Review of minibinder variants against a Bilophila glycosyltransferase

The target is a glycosyltransferase family 2 protein from Bilophila, possibly a single domain of it.

Target sequence: MSAMVKVSVIIPVYNVAPYLGECLDSVLQQSLKDIEIVCVDDCSTDNSSFLLKKYAESDIRIRLFYNERNRDLSFTRNRGLKESCGEYVFFLDSDDALYDNEVLKELYIIAEQDDLNWFREGL

Starting binder: MLYKILYSELASKKNLSVTKKLVKVYKENGGDYEVAYAVAKKKGIYKDVPFEEFVFILKVARKLFQ

Backbone model:
């Protein structure tokens, strides 16, 4: 694992078992390798938690967190943000996916190269 | 705490067609951010955000989809 995480991909999870595989695969296949995947399970009642554990066993970049009780999307994203260690943060909905294997690297390069400032105070 | 946040709409499958459409509107209207903003609002192409945020998003999208 790299000494520095460039991007923390934050994925809030609640009852998304049918979609989670494609979501996670799209992140794990990114050409940008210096990433962490921060998954926060909001007390899912379907197979979401089982799938998260299976993926984490296969890739150490996946870091799992579990809310003690069902909250909401905002709370769950905010917890992921607080657990993140990356230089940049990227929020990905668990029923979505990255559109190709290069886009995260391209976004990182754009963020590093120029006068476009991507700052936001804590959520 | 300050965070450096990359916008998900610039990389997601669900938003890909909208993001490409915004770049197209910009190019078709003379490369003018104010005109592109007005056209996008009139046609309902993108969510209602402040002009400054729209310009930021479109600048990055232009670099991605040159």
């Amino acid at each position: 694992m790299s000494a520095m995480v460039k991007v923390s991909v934050i994925i809030p999870v609640y009852n998304v078992a049918p979609y989670l595989g494609e979501c996670l695969d799209s992140v794990l296949q990114q050409s940008l390798k210096d990433i962490e995947i921060v998954c926060v399970d909001d007390c899912s009642t379907d197979n979401s938690s089982f799938l998260l554990k299976k993926y984490a066993e296969s890739d150490i970049r996946i870091r799992l967190f579990y809310n003690e009780r069902n909250r909401d999307l905002s709370f769950t994203r905010n917890r992921g943000l607080k657990e993140s260690c990356g230089e940049y943060v990227f929020f990905l909905d668990s029923d979505d996916a990255l559109y190709d294997n290069e886009v995260l690297k391209e976004l990182y390069i754009i963020a590093e190269q120029d006068d476009l400032n991507w700052f936001r105070e804590g959520l | 705490m300050l965070y450096k946040i990359l916008y998900s709409e610039l990389a997601s499958k669900k938003n890909l067609s909208v993001t490409k459409k915004l770049v197209k509107v910009y190019k078709e209207n003379g490369g003018d951010y104010e005109v592109a903003y007005a056209v996008a609002k009139k046609k309902g192409i993108y969510k209602d955000v402040p002009f400054e945020e729209f310009v930021f998003i479109l600048k990055v999208a232009r670099k991605l989809f040159q």

All structures and binding effects described here are computed, not measured.

Variant 1 is M1Y+S8I. Binder Met1 makes a backbone hydrogen bond with target Gly122, and Ser8 rests on target Phe90. Predicted binding is greatly reduced. Ile8 adds target Phe91, but Tyr1 only grazes target Arg120, and the backbone bonds to target Gly122 and Trp118 disappear. Looser pairing along the binder's first strand may explain the loss.

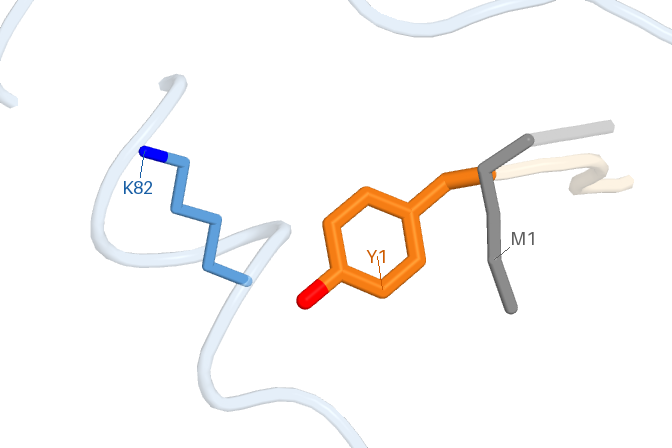
M1Y near target Lys82, with the old side chain gray, the new one orange and target residues blue. Only one of the repeated predictions is pictured each time, with dashes for its possible hydrogen bonds; a bond that most other predictions lack is treated as absent in the text.

Variant 2 is K4I+S8N+L64Q. Binder Lys4 lies against target Tyr88 and Phe119 and pairs with the Val89 backbone. Ser8 touches target Phe90, and Leu64 meets target Leu107 and Ile110. Predicted binding is sharply reduced. The binder cannot be placed reliably, so there are no new contacts to interpret, though glutamine is plausibly too polar for that aliphatic patch.

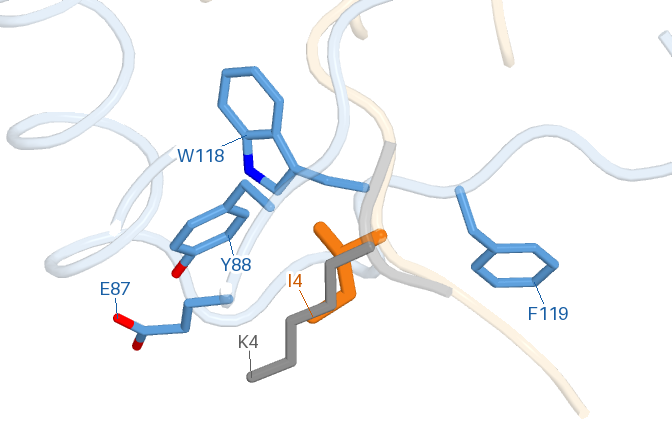
K4I with target Glu87, Tyr88, Trp118 and Phe119.

Variant 3 is L6K+V60I. Binder Leu6 sits among target Val7, Tyr88, Phe90 and Trp118 and pairs with the Val89 backbone, while Val60 touches target Ile110 and Trp118. The result is reduced predicted binding. The binder shifts, with Lys6 running along target Trp118 to Glu121 and Ile60 meeting target Phe119. The hydrophobic site that held leucine probably resists a charge.

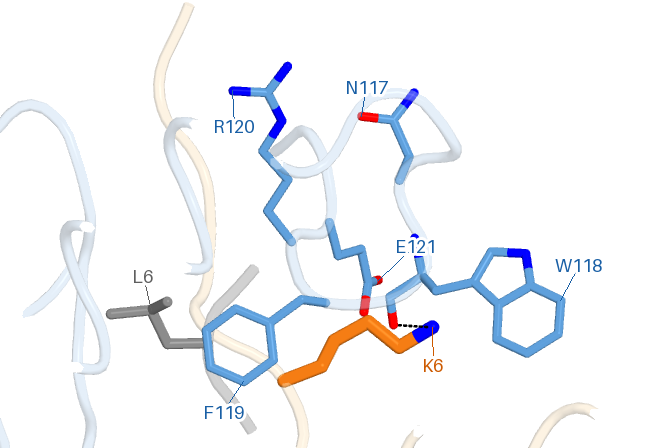
L6K with target Asn117 to Glu121, the old binder laid onto the new pose.

Variant 4 is L10K+K13Y. Binder Leu10 touches target Leu107. Lys13 forms a salt bridge with target Glu22, hydrogen-bonds through its backbone to Asp96 and Ala97, and lies against Tyr99. Predicted binding is greatly reduced, and the model finds no dependable placement. Losing the salt bridge or putting a charge beside target Leu107 could each contribute.

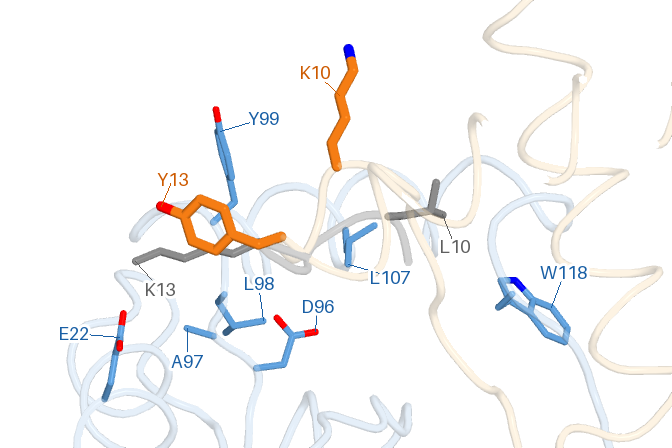
K13Y and L10K with target Glu22, Asp96 to Tyr99, Leu107 and Trp118.

Variant 5 is A11Y+L64M. Binder Ala11 fits against target Phe90 and Val103 and makes a backbone bond with Tyr99; Leu64 covers target Leu107 and Ile110. Together the swaps leave predicted binding much reduced. Tyr11 touches target Tyr99 and Leu107 without the backbone bond, Met64 meets target Glu106, and binder Leu10 loses its contact. The ring may be too large to let this loop lie close.

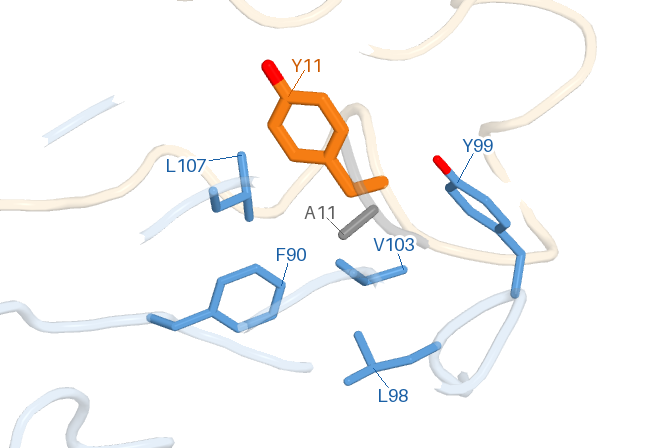
A11Y with target Phe90, Tyr99, Val103 and Leu107.

Variant 6 is L2S+A11G. Binder Leu2 lies across target Phe119, Arg120 and Glu121, and Ala11 contacts target Phe90, Val103 and the Tyr99 backbone. Predicted binding is improved, and this becomes the parent. Ser2 only skims the target, Gly11 keeps just the backbone bond, and binder Ile5 gains target Val89. Smaller residues may let the strand and loop settle, although neither swap is tested alone.

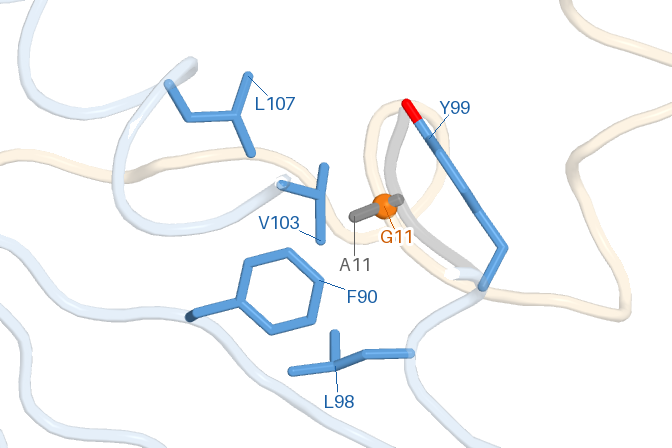
A11G with target Phe90, Tyr99, Val103 and Leu107.

Variant 7 is M1I+K13I+V60F. Binder Met1 touches target Leu81 and pairs with Gly122, Lys13 bridges to target Glu22, and Val60 touches target Ile110. Against the new parent, predicted binding is reduced. Ile1 moves to target Lys82, and Phe60 spreads over target Leu107, Ile110, Ala111 and Leu116. Ile13 keeps its backbone bonds but cannot form the salt bridge, a loss that the added hydrophobic contact may not repay.

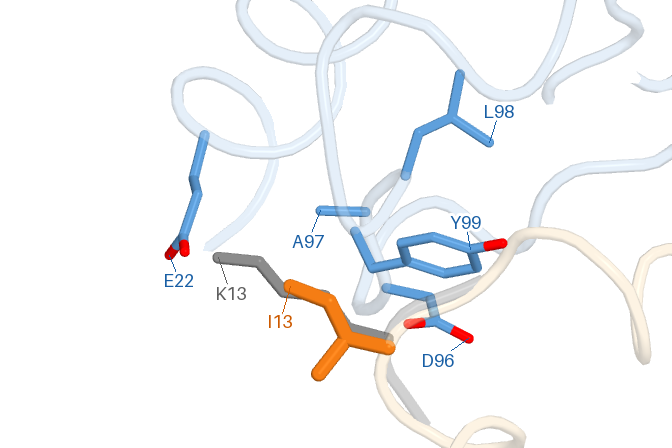
K13I with target Glu22 and Asp96 to Tyr99.

Variant 8 is Y3K+F65L. Binder Tyr3 rests on target Leu81 and Val89, and Phe65 on target Tyr99. A large reduction in predicted binding follows. Lys3 keeps the tyrosine's contacts and adds hydrogen bonds to target Ser84, while Leu65 hardly reaches Tyr99 and binder Met1 loses its backbone bond. Giving up the contact between aromatic rings is a plausible cost.

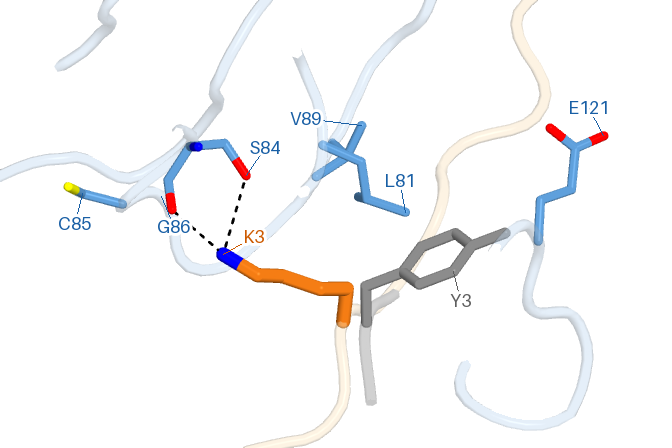
Y3K with target Leu81, Ser84, Val89 and Glu121.

Variant 9 is K14Y+F56W+L64Y. Binder Lys14 forms a salt bridge with target Asp95 and a backbone hydrogen bond to Asp96. Phe56 touches target Leu116 and Trp118, and Leu64 touches target Leu107 and Ile110. Predicted binding is severely reduced, with no trustworthy model of the complex. The swaps remove a charge and add bulk to the binder's last helix, and either could be responsible.

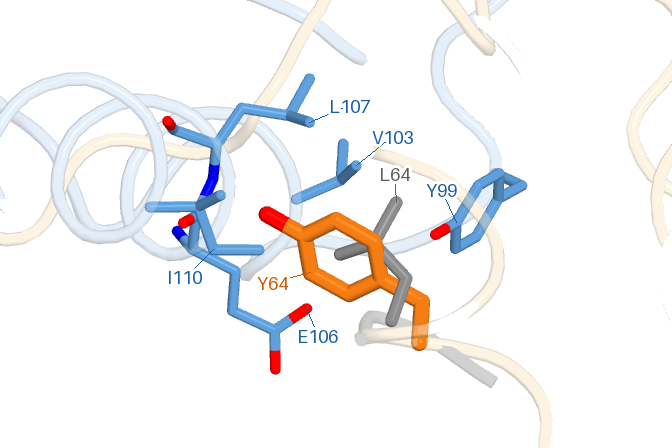
L64Y with target Tyr99, Val103, Glu106, Leu107 and Ile110, the variant laid onto the parent's pose.

Variant 10 is I5Y+A36V. Binder Ile5 contacts target Val89 and Phe91, while Ala36 has no lasting contact with the target. Here predicted binding is reduced. Tyr5 keeps Phe91 and trades Val89 for target Arg120, Val36 stays out of the interface, and binder Phe56 loses target Leu116. These modest changes do not clearly explain the result.

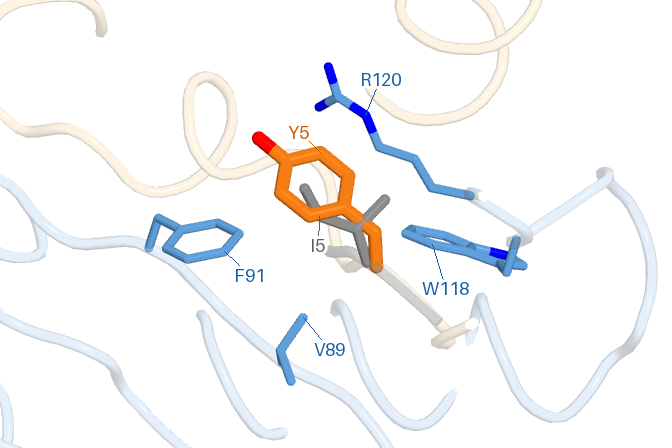
I5Y with target Val89, Phe91, Trp118 and Arg120.

Variant 11 is L6M+G11N. Binder Leu6 nestles among target Val7, Tyr88 and Leu107, and Gly11 bonds to the backbone of target Tyr99. The pair greatly reduces predicted binding and leaves the binder's position uncertain. Asparagine may crowd position 11, as tyrosine appears to, or methionine may fill the leucine's site poorly.

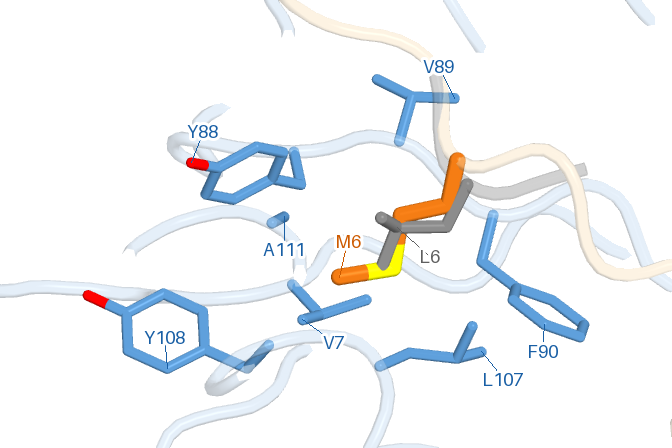
L6M with target Val7, Tyr88, Phe90 and Leu107.

Variant 12 is Y3K+F56K. Binder Tyr3 lies on target Leu81 and Val89, and Phe56 on target Leu116 and Trp118. Predicted binding is improved, making this the parent. Lys3 touches Leu81, hydrogen-bonds to target Ser84 and pairs with the Gly122 backbone in place of binder Met1. Lys56 retains Trp118, and binder Ile5 gains a backbone bond with target Arg120. Lysine may suit position 3 by offering a nonpolar stem and a polar tip. Variant 8 has the same swap on the same parent, so the difference comes from F65L, F56K or both.

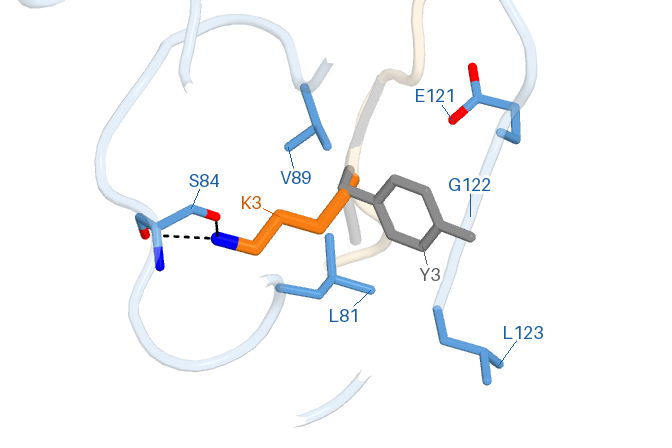
Y3K with target Leu81, Ser84, Val89 and Gly122.

Variant 13 is L6Q+E53I+K56G. Binder Leu6 contacts target Val7, Tyr88, Phe90 and Leu107, Glu53 forms a salt bridge with target Arg120, and Lys56 touches target Trp118. Predicted binding is heavily reduced. Gln6 keeps only Tyr88 and its backbone bond with target Val89, Ile53 turns to Trp118, and Gly56 makes little contact. Lost hydrophobic burial and the missing salt bridge are likely costs, and glycine may also weaken the helix.

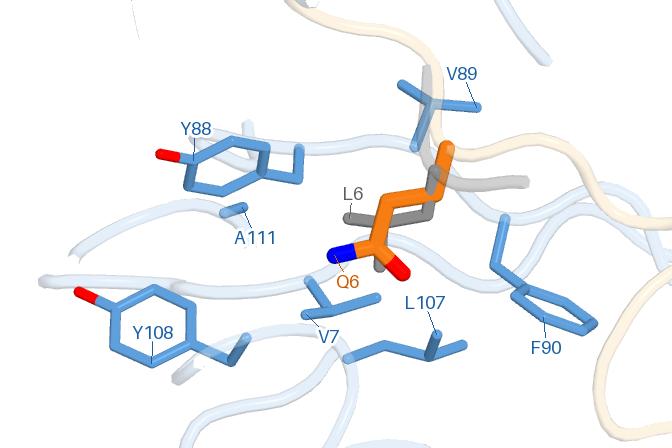
L6Q with target Val7, Tyr88, Phe90 and Leu107.

Variant 14 is I5Y+S17P. Binder Ile5 now touches target Phe91 and Gly122 and pairs with the Arg120 backbone; Ser17 makes no steady contact. Predicted binding is essentially unchanged, so the parent stays. Tyr5 adds target Leu81, Val89 and Glu121, but binder Ser2, Leu10 and Glu53 each lose contact. Gains and losses may cancel, or Pro17, which stays off the target, may strain its helix.

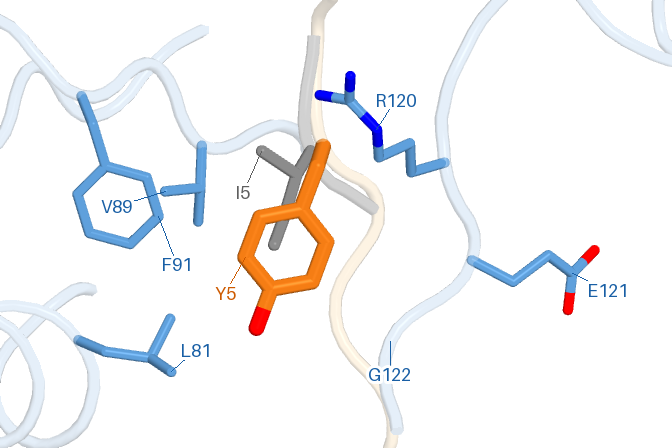
I5Y with target Leu81, Val89, Phe91 and Arg120 to Gly122.

Variant 15 is I5Y+T19N+G44D. Binder Ile5 again starts against target Phe91, Arg120 and Gly122, while Thr19 and Gly44 have no regular target partners. This combination improves predicted binding and becomes the parent. Tyr5 makes the broad contacts seen in variant 14 and also hydrogen-bonds to the backbone of target Leu123, and binder Leu64 gains target Val103. The extra bond may help, but Asn19 and Asp44, though outside the interface, could act through the binder's fold. Tyrosine's mixed results suggest that its value depends on context.

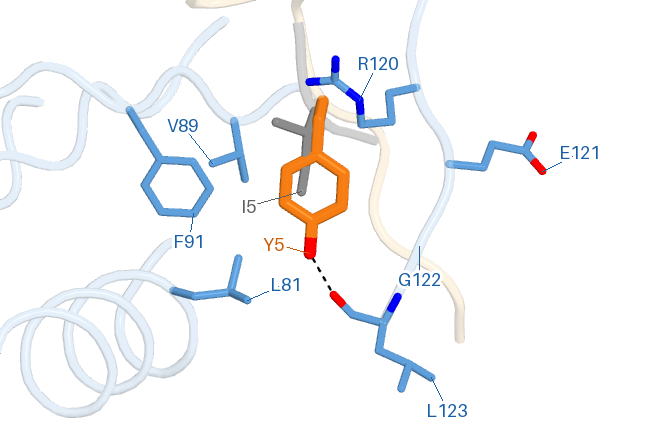
I5Y with target Leu81, Val89, Phe91 and Arg120 to Leu123.

Variant 16 is K3F+L6I. Binder Lys3 touches target Leu81 and bonds to Ser84 and Gly122, and Leu6 occupies the site formed by target Val7, Tyr88, Phe90 and Leu107. Predicted binding is reduced. Ile6 keeps these neighbors and adds target Tyr108 and Ala111. Phe3 drops the Ser84 bond and takes up contacts with target Val89 and the Arg120 backbone, which binder Tyr5 loses along with Leu81. The rings at positions 3 and 5 probably compete for one surface.

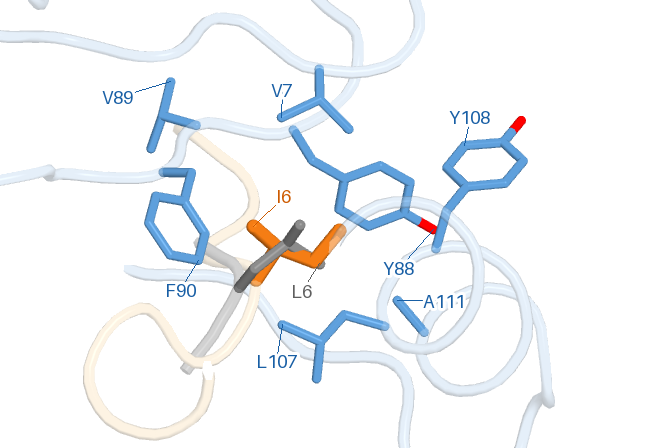
L6I with target Val7, Tyr88, Phe90, Leu107, Tyr108 and Ala111.

The best design is variant 15, which carries L2S+Y3K+I5Y+A11G+T19N+G44D+F56K. Its predicted binding is greatly improved over the starting binder, and its interface is modelled with confidence.

Final binder: MSKKYLYSELGSKKNLSVNKKLVKVYKENGGDYEVAYAVAKKKDIYKDVPFEEFVKILKVARKLFQ

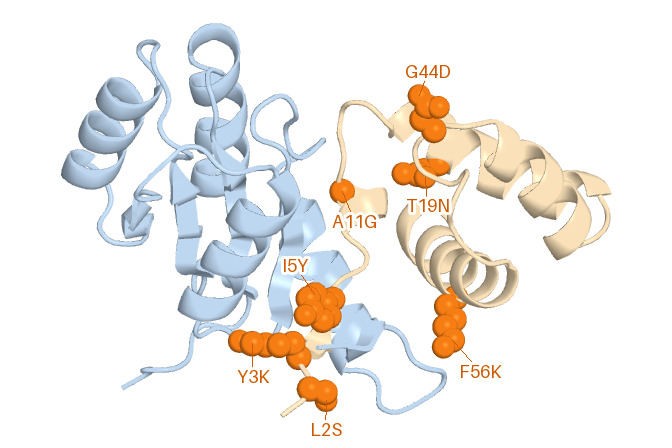
The final complex, with the target pale blue, the binder pale orange and side chains that differ from the start as orange spheres.

The predictions favor a binder whose residues 3 to 6 pair with the target backbone at Val89, Arg120 and Gly122. Along that stretch they favor lysine at 3 to reach target Ser84, tyrosine at 5 over target Val89 and Phe91, and leucine at 6 in the hydrophobic site around target Phe90. In the following loop, glycine at 11 lies against the backbone of target Tyr99, and lysines at 13 and 14 meet target Glu22 and Asp95. The last helix supplies Glu53 for target Arg120, Val60 for target Ile110 and Trp118, Leu64 for target Val103, and Phe65 for target Tyr99.

The predictions argue against polar residues at binder position 6, anything larger than alanine at 11, rings at both 3 and 5, loss of the salt bridges, and replacing Leu64 or Phe65. Every variant combines swaps, so these preferences are inferred, and a larger contact surface does not by itself mean better predicted binding.